The target is a DUF4426 domain-containing protein from Cellvibrionales.

Target sequence: MINLKKIILFYFLAFFSLPSLAEKKPYIDFGEYRVFFSAFNSSFILPKIAGIYGIARGKDKGLVTVGVTLNGKIGGEEVDINGNISNMLAQKQKLNFVEIKDQDAIYYIAPFEYYNEDILKFTINVKPNKGGENFPISFQKKFYYEK

Starting nanobody (VHH), numbered sequentially along the chain: QVQLVESGGGLVQAGDSLRLSCAASGRTLSNYLFAWFRQAPGKEREFVAAIMWSYGMTYYADSVRGRFTISKDNAKNTVNLRMNSLKSEDTAIYYCAALELPKKIKLRSLEQYSYWGQGTQVTVSS

Predicted structure:
């Protein structure tokens, strides 16, 4: 029977598929490890405030999330993680990841900023704390301002 | 310093809904995680729900998932907990708590939360 912790991790991982580009998987496997990732708009501006922002609007906020699992083990894996994003002008933002532990679930989140219609390339390196290989993650996504 | 004041507790019947509010003041809230904890008589304080102010990420204890909704109101600087389908097991003092985001968060660990309200009583009669 599926336990509640696997259900919580599965629900979190299902969000990875919502903002995906066509043909992109919600994860990449590295041996016995599986790395899940997603990036999405995370602004909490109400529509009325967004209207005011439309006149003098700066960047919107996004969030990238990363989770790592090991085959045959319940829960998430602690990793060393770093990364950056670049836009089409080769301007870079460092991704400052925060580790979140919720019981056995472990994930990493980092905020970023973007302008409307930015195409952002994410370059993220993940290394399990136990040592071993670095798992490079690269993906691209176009972002729009929240209406 | 962040100050937290809960309101909205009371006596309700099983199956009813109730909305708790946590007013936050004292500094900019953008770099904070807010949480509700609860403590039933004779039990340890337990995690209920959390929200990251700037990012909107929400978290729920399994016992309340699907019944409770945590949210925020930027205009009022409040964190709200809408509690639907209340059960007698939900009877507790509910505490609002806040944590300035560190590099690592143990979401359900009481010791990480630096600011606490004084609590509001919720009583659910069967």
């Amino acid at each position: 029977m599926i336990n509640l912790k696997k259900i919580i991790l599965f629900y979190f991982l299902a969000f990875f598929s919502l903002p995906s580009l066509a043909e992109k998987k919600p994860y990449i496997d590295f041996g016995e490890y599986r790395v899940f990732f997603s990036a999405f708009n995370s602004s909490f501006i109400l529509p009325k405030i967004a209207g005011i922002y439309g006149i003098a609007r700066g960047k919107d906020k996004g969030l990238v999330t990363v989770g790592v699992t090991l085959n045959g083990k319940i829960g998430g894996e602690e990793v060393d993680i770093n990364g950056n994003i670049s836009n089409m002008l080769a301007q870079k933002q460092k991704l400052n990841f925060v580790e979140i532990k919720d019981q056995d679930a472990i994930y990493y989140i980092a905020p970023f900023e973007y302008y409307n219609e930015d195409i952002l390339k994410f370059t993220i390196n993940v290394k399990p704390n136990k040592g071993g290989e670095n798992f490079p993650i690269s993906f691209q996504k176009k972002f729009y301002y929240e209406k | 310093q962040v100050q937290l004041v809960e309101s909205g507790g009371g006596l309700v019947q099983a199956g009813d809904s109730l909305r708790l509010s946590c007013a936050a003041s004292g500094r900019t809230l953008s770099n904070y995680l807010f949480a509700w904890f609860r403590q039933a008589p004779g039990k340890e304080r337990e995690f209920v729900a959390a929200i990251m102010w700037s990012y909107g990420m929400t978290y729920y204890a399994d016992s309340v998932r699907g019944r409770f909704t945590i949210s925020k109101d930027n205009a009022k600087n409040t964190v709200n907990l809408r509690m639907n389908s209340l059960k007698s097991e939900d009877t507790a003092i509910y505490y609002c708590a806040a944590l300035e985001l560190p590099k690592k968060i143990k979401l359900r660990s009481l010791e990480q939360y630096s600011y606490w309200g004084q609590g509001t009583q919720v009583t659910v009669s069967s």

All structures and binding outcomes described here come from computational prediction, and none has been measured.

## Variant 1: K106N

In the binder's CDR3, K106 lies against target K101. With K106N, predicted affinity rises, and the variant becomes the working design. The asparagine still touches K101, so the gain may come from removing a positive charge beside a target lysine.

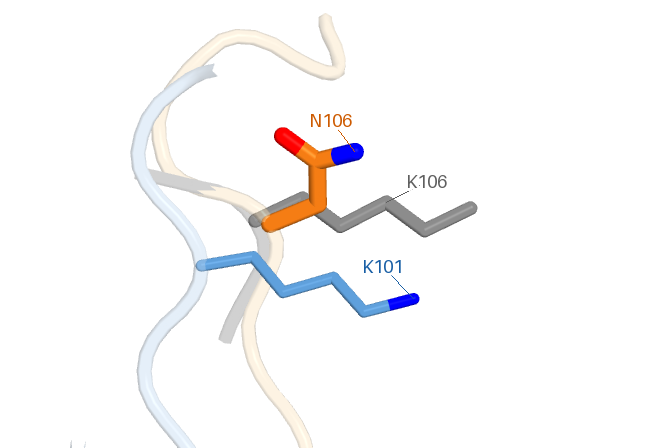
K106N beside target K101, with the old side chain in gray, the new one in orange and the target in blue. In every panel, a dashed line is a polar contact in that particular model; the text goes by what most predictions agree on, which may be fewer bonds.

## Variant 2: L107F

The next CDR3 residue, L107, rests against target I100 and D102, and its backbone hydrogen-bonds to that of target K101. L107F is predicted to be strongly deleterious and is not kept. No reliable binding mode emerges, possibly because the rigid phenyl ring does not fit where leucine does.

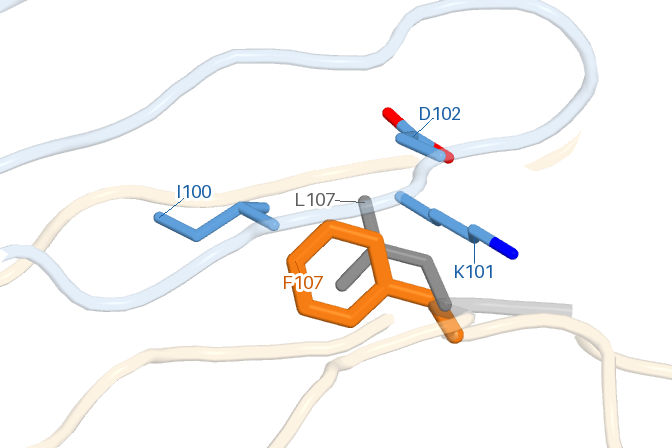
L107F with target I100, K101 and D102.

## Variant 3: K103W+N106T

Both mutations fall in CDR3, where K103 pairs its backbone with that of target E99 and N106 touches target K101. The variant ranks far worse than the working design and is dropped. It cannot be placed on the target with confidence. A bulky tryptophan or a β-branched threonine could disturb the loop, but their effects cannot be separated.

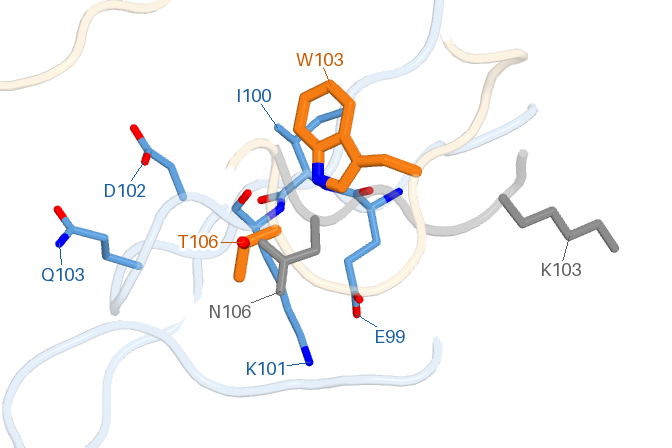
K103W+N106T overlaid on the working design's pose, with target residues E99 to Q103.

## Variant 4: L107Y

Tyrosine replaces binder L107, the CDR3 leucine that contacts target I100 and D102. The result is a much poorer predicted binder, so leucine stays. As with phenylalanine, the complex is uncertain, suggesting that an aromatic ring suits this site poorly with or without a hydroxyl.

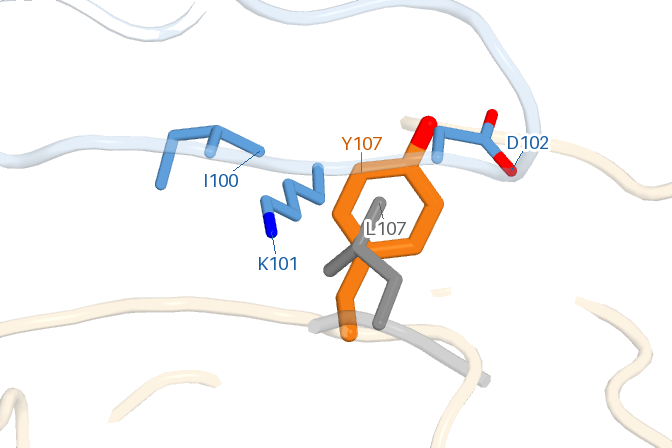
L107Y overlaid on the working design's pose, with target I100, K101 and D102.

## Variant 5: M52W

In CDR2, binder M52 meets the hydrophobic target residues I100 and I109. M52W lowers predicted affinity and is set aside. The tryptophan keeps these neighbors and also reaches target V98, so the contacts alone do not explain the loss. The rigid indole may be harder to accommodate than flexible methionine.

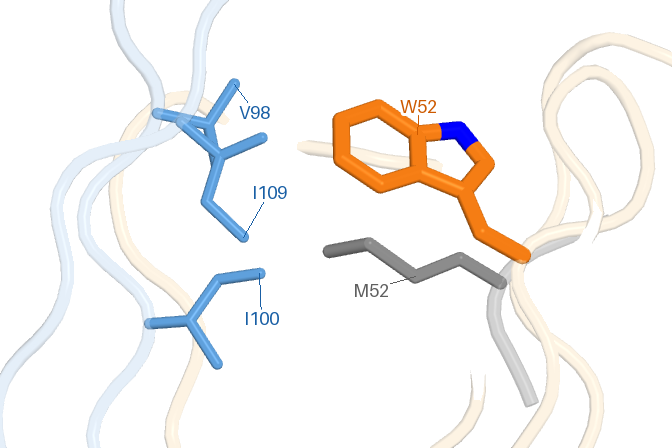
M52W with target V98, I100 and I109.

## Variant 6: L107N

L107N puts a polar amide in place of the CDR3 leucine beside target I100 and D102. Predicted affinity falls sharply, and the working design is unchanged. The variant has no well-defined placement. Because asparagine is close to leucine in shape, the loss suggests that nonpolar character matters here as well as fit.

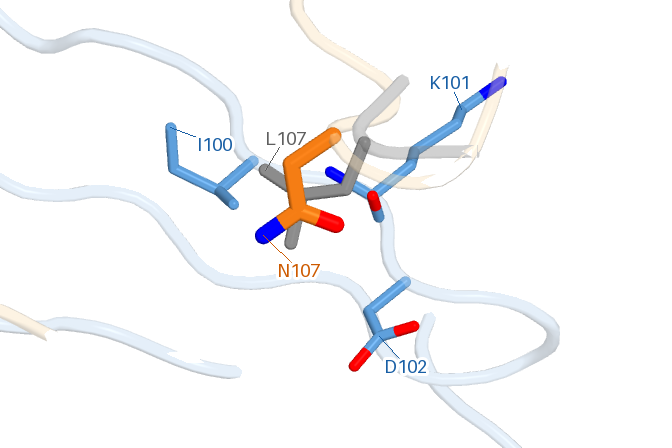
L107N superimposed on the working design's pose, near target I100, K101 and D102.

## Variant 7: L107E

L107E brings a negative charge to the same binder position, where leucine lies against target I100 and D102. The mutation is predicted to be severely damaging and is discarded. No dependable complex is obtained. Glutamate would probably give up hydrophobic contact with I100 and could also be repelled by D102.

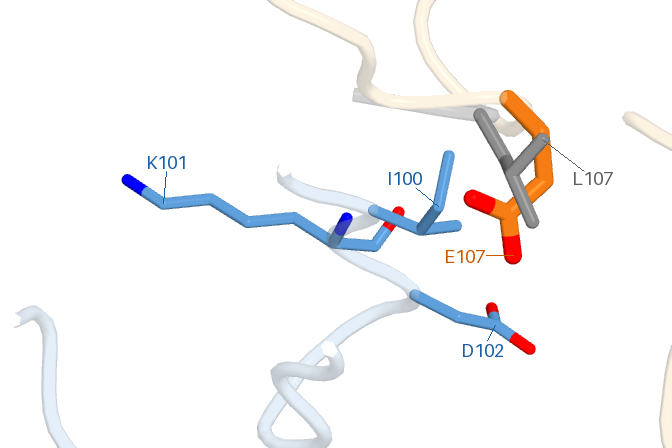
L107E superimposed on the working design's pose, near target I100, K101 and D102.

## Variant 8: Y55F+Y59P

Two CDR2 tyrosines change together: Y55, which lies on target L63 and P111, and Y59, which touches target I100. The pair ranks far worse, and both tyrosines are retained. The binding mode is unresolved. Y55F removes only a hydroxyl, whereas Y59P removes an aromatic ring and a backbone NH, making proline the likelier cause, although neither mutation is tested alone.

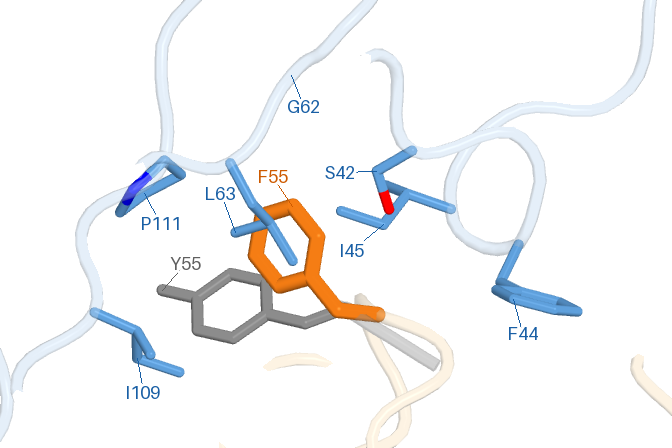
Y55F overlaid on the working design's pose, among target residues including L63, I109 and P111.

## Variant 9: R108N

Binder R108, in CDR3, forms a salt bridge with target D102 and both hydrogen-bonds to and lies against target Q103. R108N gives a far poorer predicted binder and is not adopted. The asparagine hydrogen-bonds to D102, but the salt bridge and the Q103 contacts are gone. A short, neutral amide apparently cannot replace arginine's charge and reach.

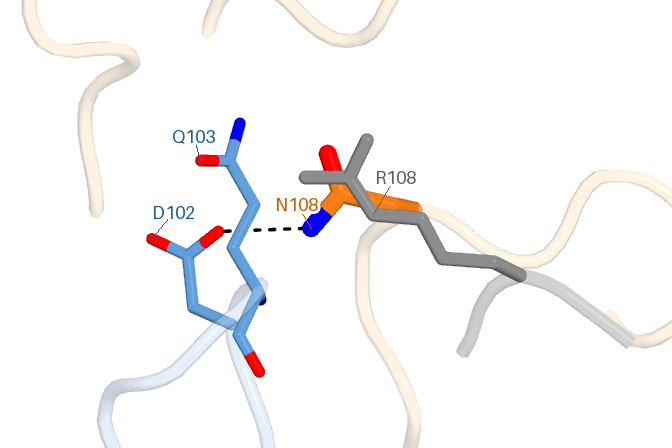
R108N with target D102 and Q103.

## Variant 10: I105A+L107R

In CDR3, I105 contacts target V98 and I100 while its backbone pairs with target E99 and K101. Binder L107 continues this arrangement along target I100 to D102. Changing them to alanine and arginine is predicted to be highly deleterious, and neither change is kept. No trustworthy placement results. Both mutations plausibly strip hydrophobic cover from I100, and any attraction between the new arginine and D102 appears not to compensate.

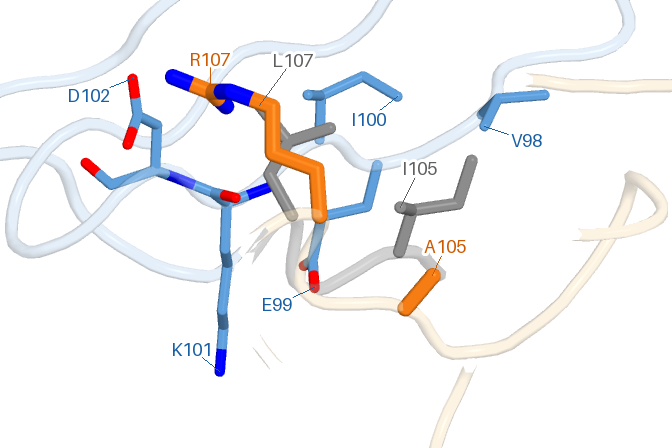
I105A+L107R overlaid on the working design's pose, with target residues V98 to D102.

## Variant 11: S30T+Y55W

Binder S30, in CDR1, makes no persistent contact with the target, while Y55, in CDR2, rests on target L63 and P111. S30T+Y55W is predicted to be beneficial, and both mutations join K106N in the working design.

T30 likewise has no stable partner on the target, and W55 keeps L63 and P111 as neighbors. Elsewhere, binder M52 loses its contact with target I109. The larger indole may cover the nonpolar L63 and P111 surface more fully, but the gain cannot be assigned to either mutation alone.

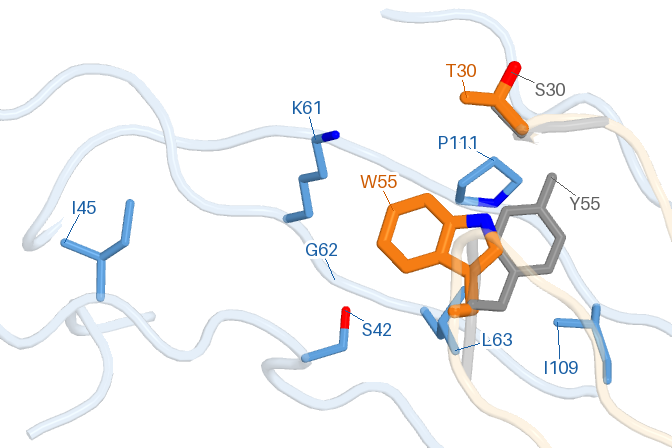
S30T+Y55W, with target residues including S42, L63, I109 and P111.

## Variant 12: I105R+L107Q

Arginine and glutamine replace the CDR3 residues I105 and L107, which between them touch target V98, I100 and D102. Relative to the updated working design, predicted affinity falls steeply, and the variant is dropped. Its position on the target is uncertain. Long polar side chains are probably poor partners for V98 and I100, and losing that packing may also loosen the adjacent backbone pairing.

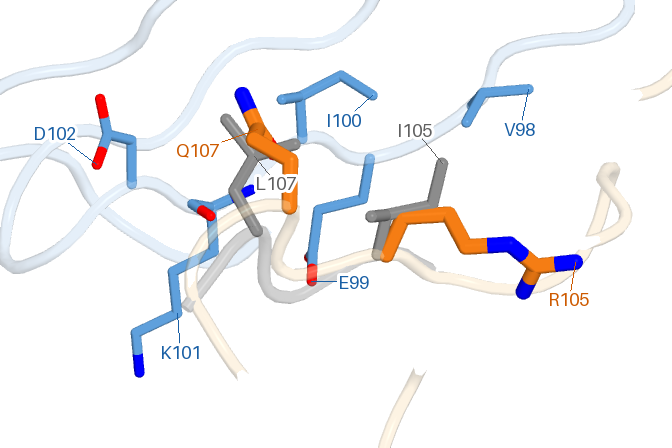
I105R+L107Q superimposed on the working design's pose, with target residues V98 to D102.

## Variant 13: L107M+R108Y

This variant alters adjacent CDR3 residues: L107, beside target I100 and D102, and R108, which engages target D102 and Q103. It ranks far below the working design and is not carried forward. The prediction settles on no reliable complex. Methionine preserves hydrophobicity but not leucine's branching, while tyrosine cannot form the salt bridge, so either or both could be responsible.

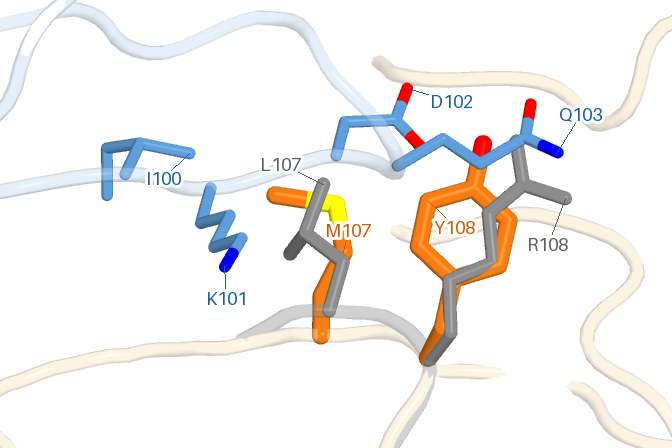
L107M+R108Y overlaid on the working design's pose, with target residues I100 to Q103.

## Variant 14: M57T+R108A

M57T shortens a CDR2 side chain that touches target L63, and R108A truncates the CDR3 partner of target D102 and Q103. Together they are predicted to be very damaging, leaving the working design as it was. No clear binding mode is found. Given the result for R108N, losing arginine may be enough to explain this, and the effect of M57T remains unknown.

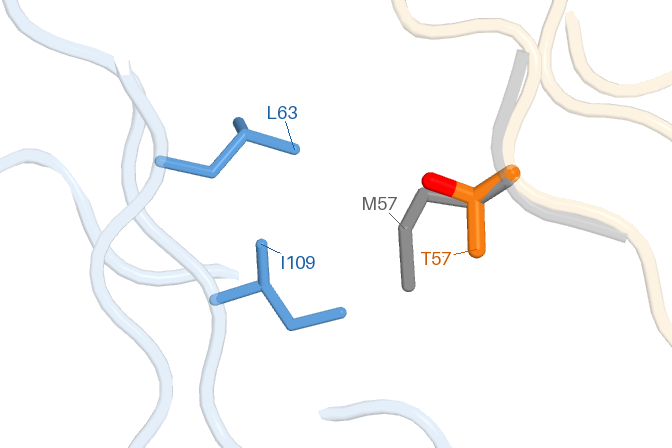
M57T overlaid on the working design's pose, with target L63 and I109.

## Variant 15: Y59L+R108L

Leucine replaces both Y59, the CDR2 residue against target I100, and R108, the CDR3 residue paired with target D102 and Q103. This is a much poorer predicted binder and is set aside. Its contacts cannot be assigned with confidence. Leucine offers neither the charge nor the side-chain hydrogen bonds of arginine, which is a likely cause, though Y59L may contribute.

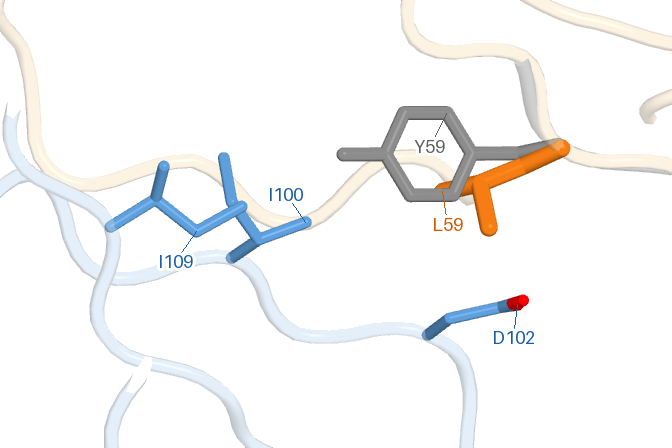
Y59L superimposed on the working design's pose, with target I100, D102 and I109.

## Final design and what the predictions favor

The best design carries S30T+Y55W+K106N. It is a far better predicted binder than the starting nanobody, and its interface is modelled with moderate confidence.

Final sequence: QVQLVESGGGLVQAGDSLRLSCAASGRTLTNYLFAWFRQAPGKEREFVAAIMWSWGMTYYADSVRGRFTISKDNAKNTVNLRMNSLKSEDTAIYYCAALELPKKINLRSLEQYSYWGQGTQVTVSS

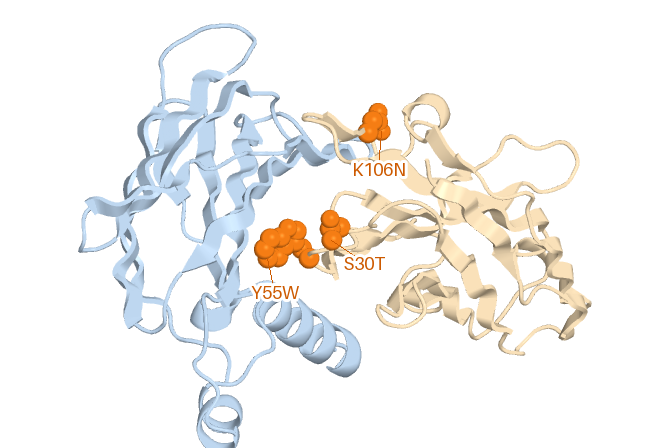
The final complex, with the target in pale blue, the binder in pale orange and the side chains that differ from the start as orange spheres.

The predictions favor a CDR3 that runs along the target strand from V98 to D102, with binder K103, I105 and L107 pairing their backbones with target E99 and K101. Leucine is preferred at binder position 107, apparently for its nonpolar character and modest size, since the aromatic, amide and acidic replacements tested alone all rank far worse. Isoleucine at 105 probably plays a similar role against target V98 and I100, although it is only ever changed together with L107. Charge preferences appear to be local: arginine is favored at binder 108, where it reaches target D102 and Q103, whereas neutral asparagine is favored over lysine at binder 106, beside target K101.

In CDR2, the favored design places W55 and M57 on target L63, with W55 also on P111, and Y59 on target I100. This points to aromatic or otherwise hydrophobic side chains there, though the evidence comes only from paired mutations. Extra bulk is not a general advantage. The predictions argue against tryptophan at binder 52, rings or polar groups at 107, and giving up the arginine at 108.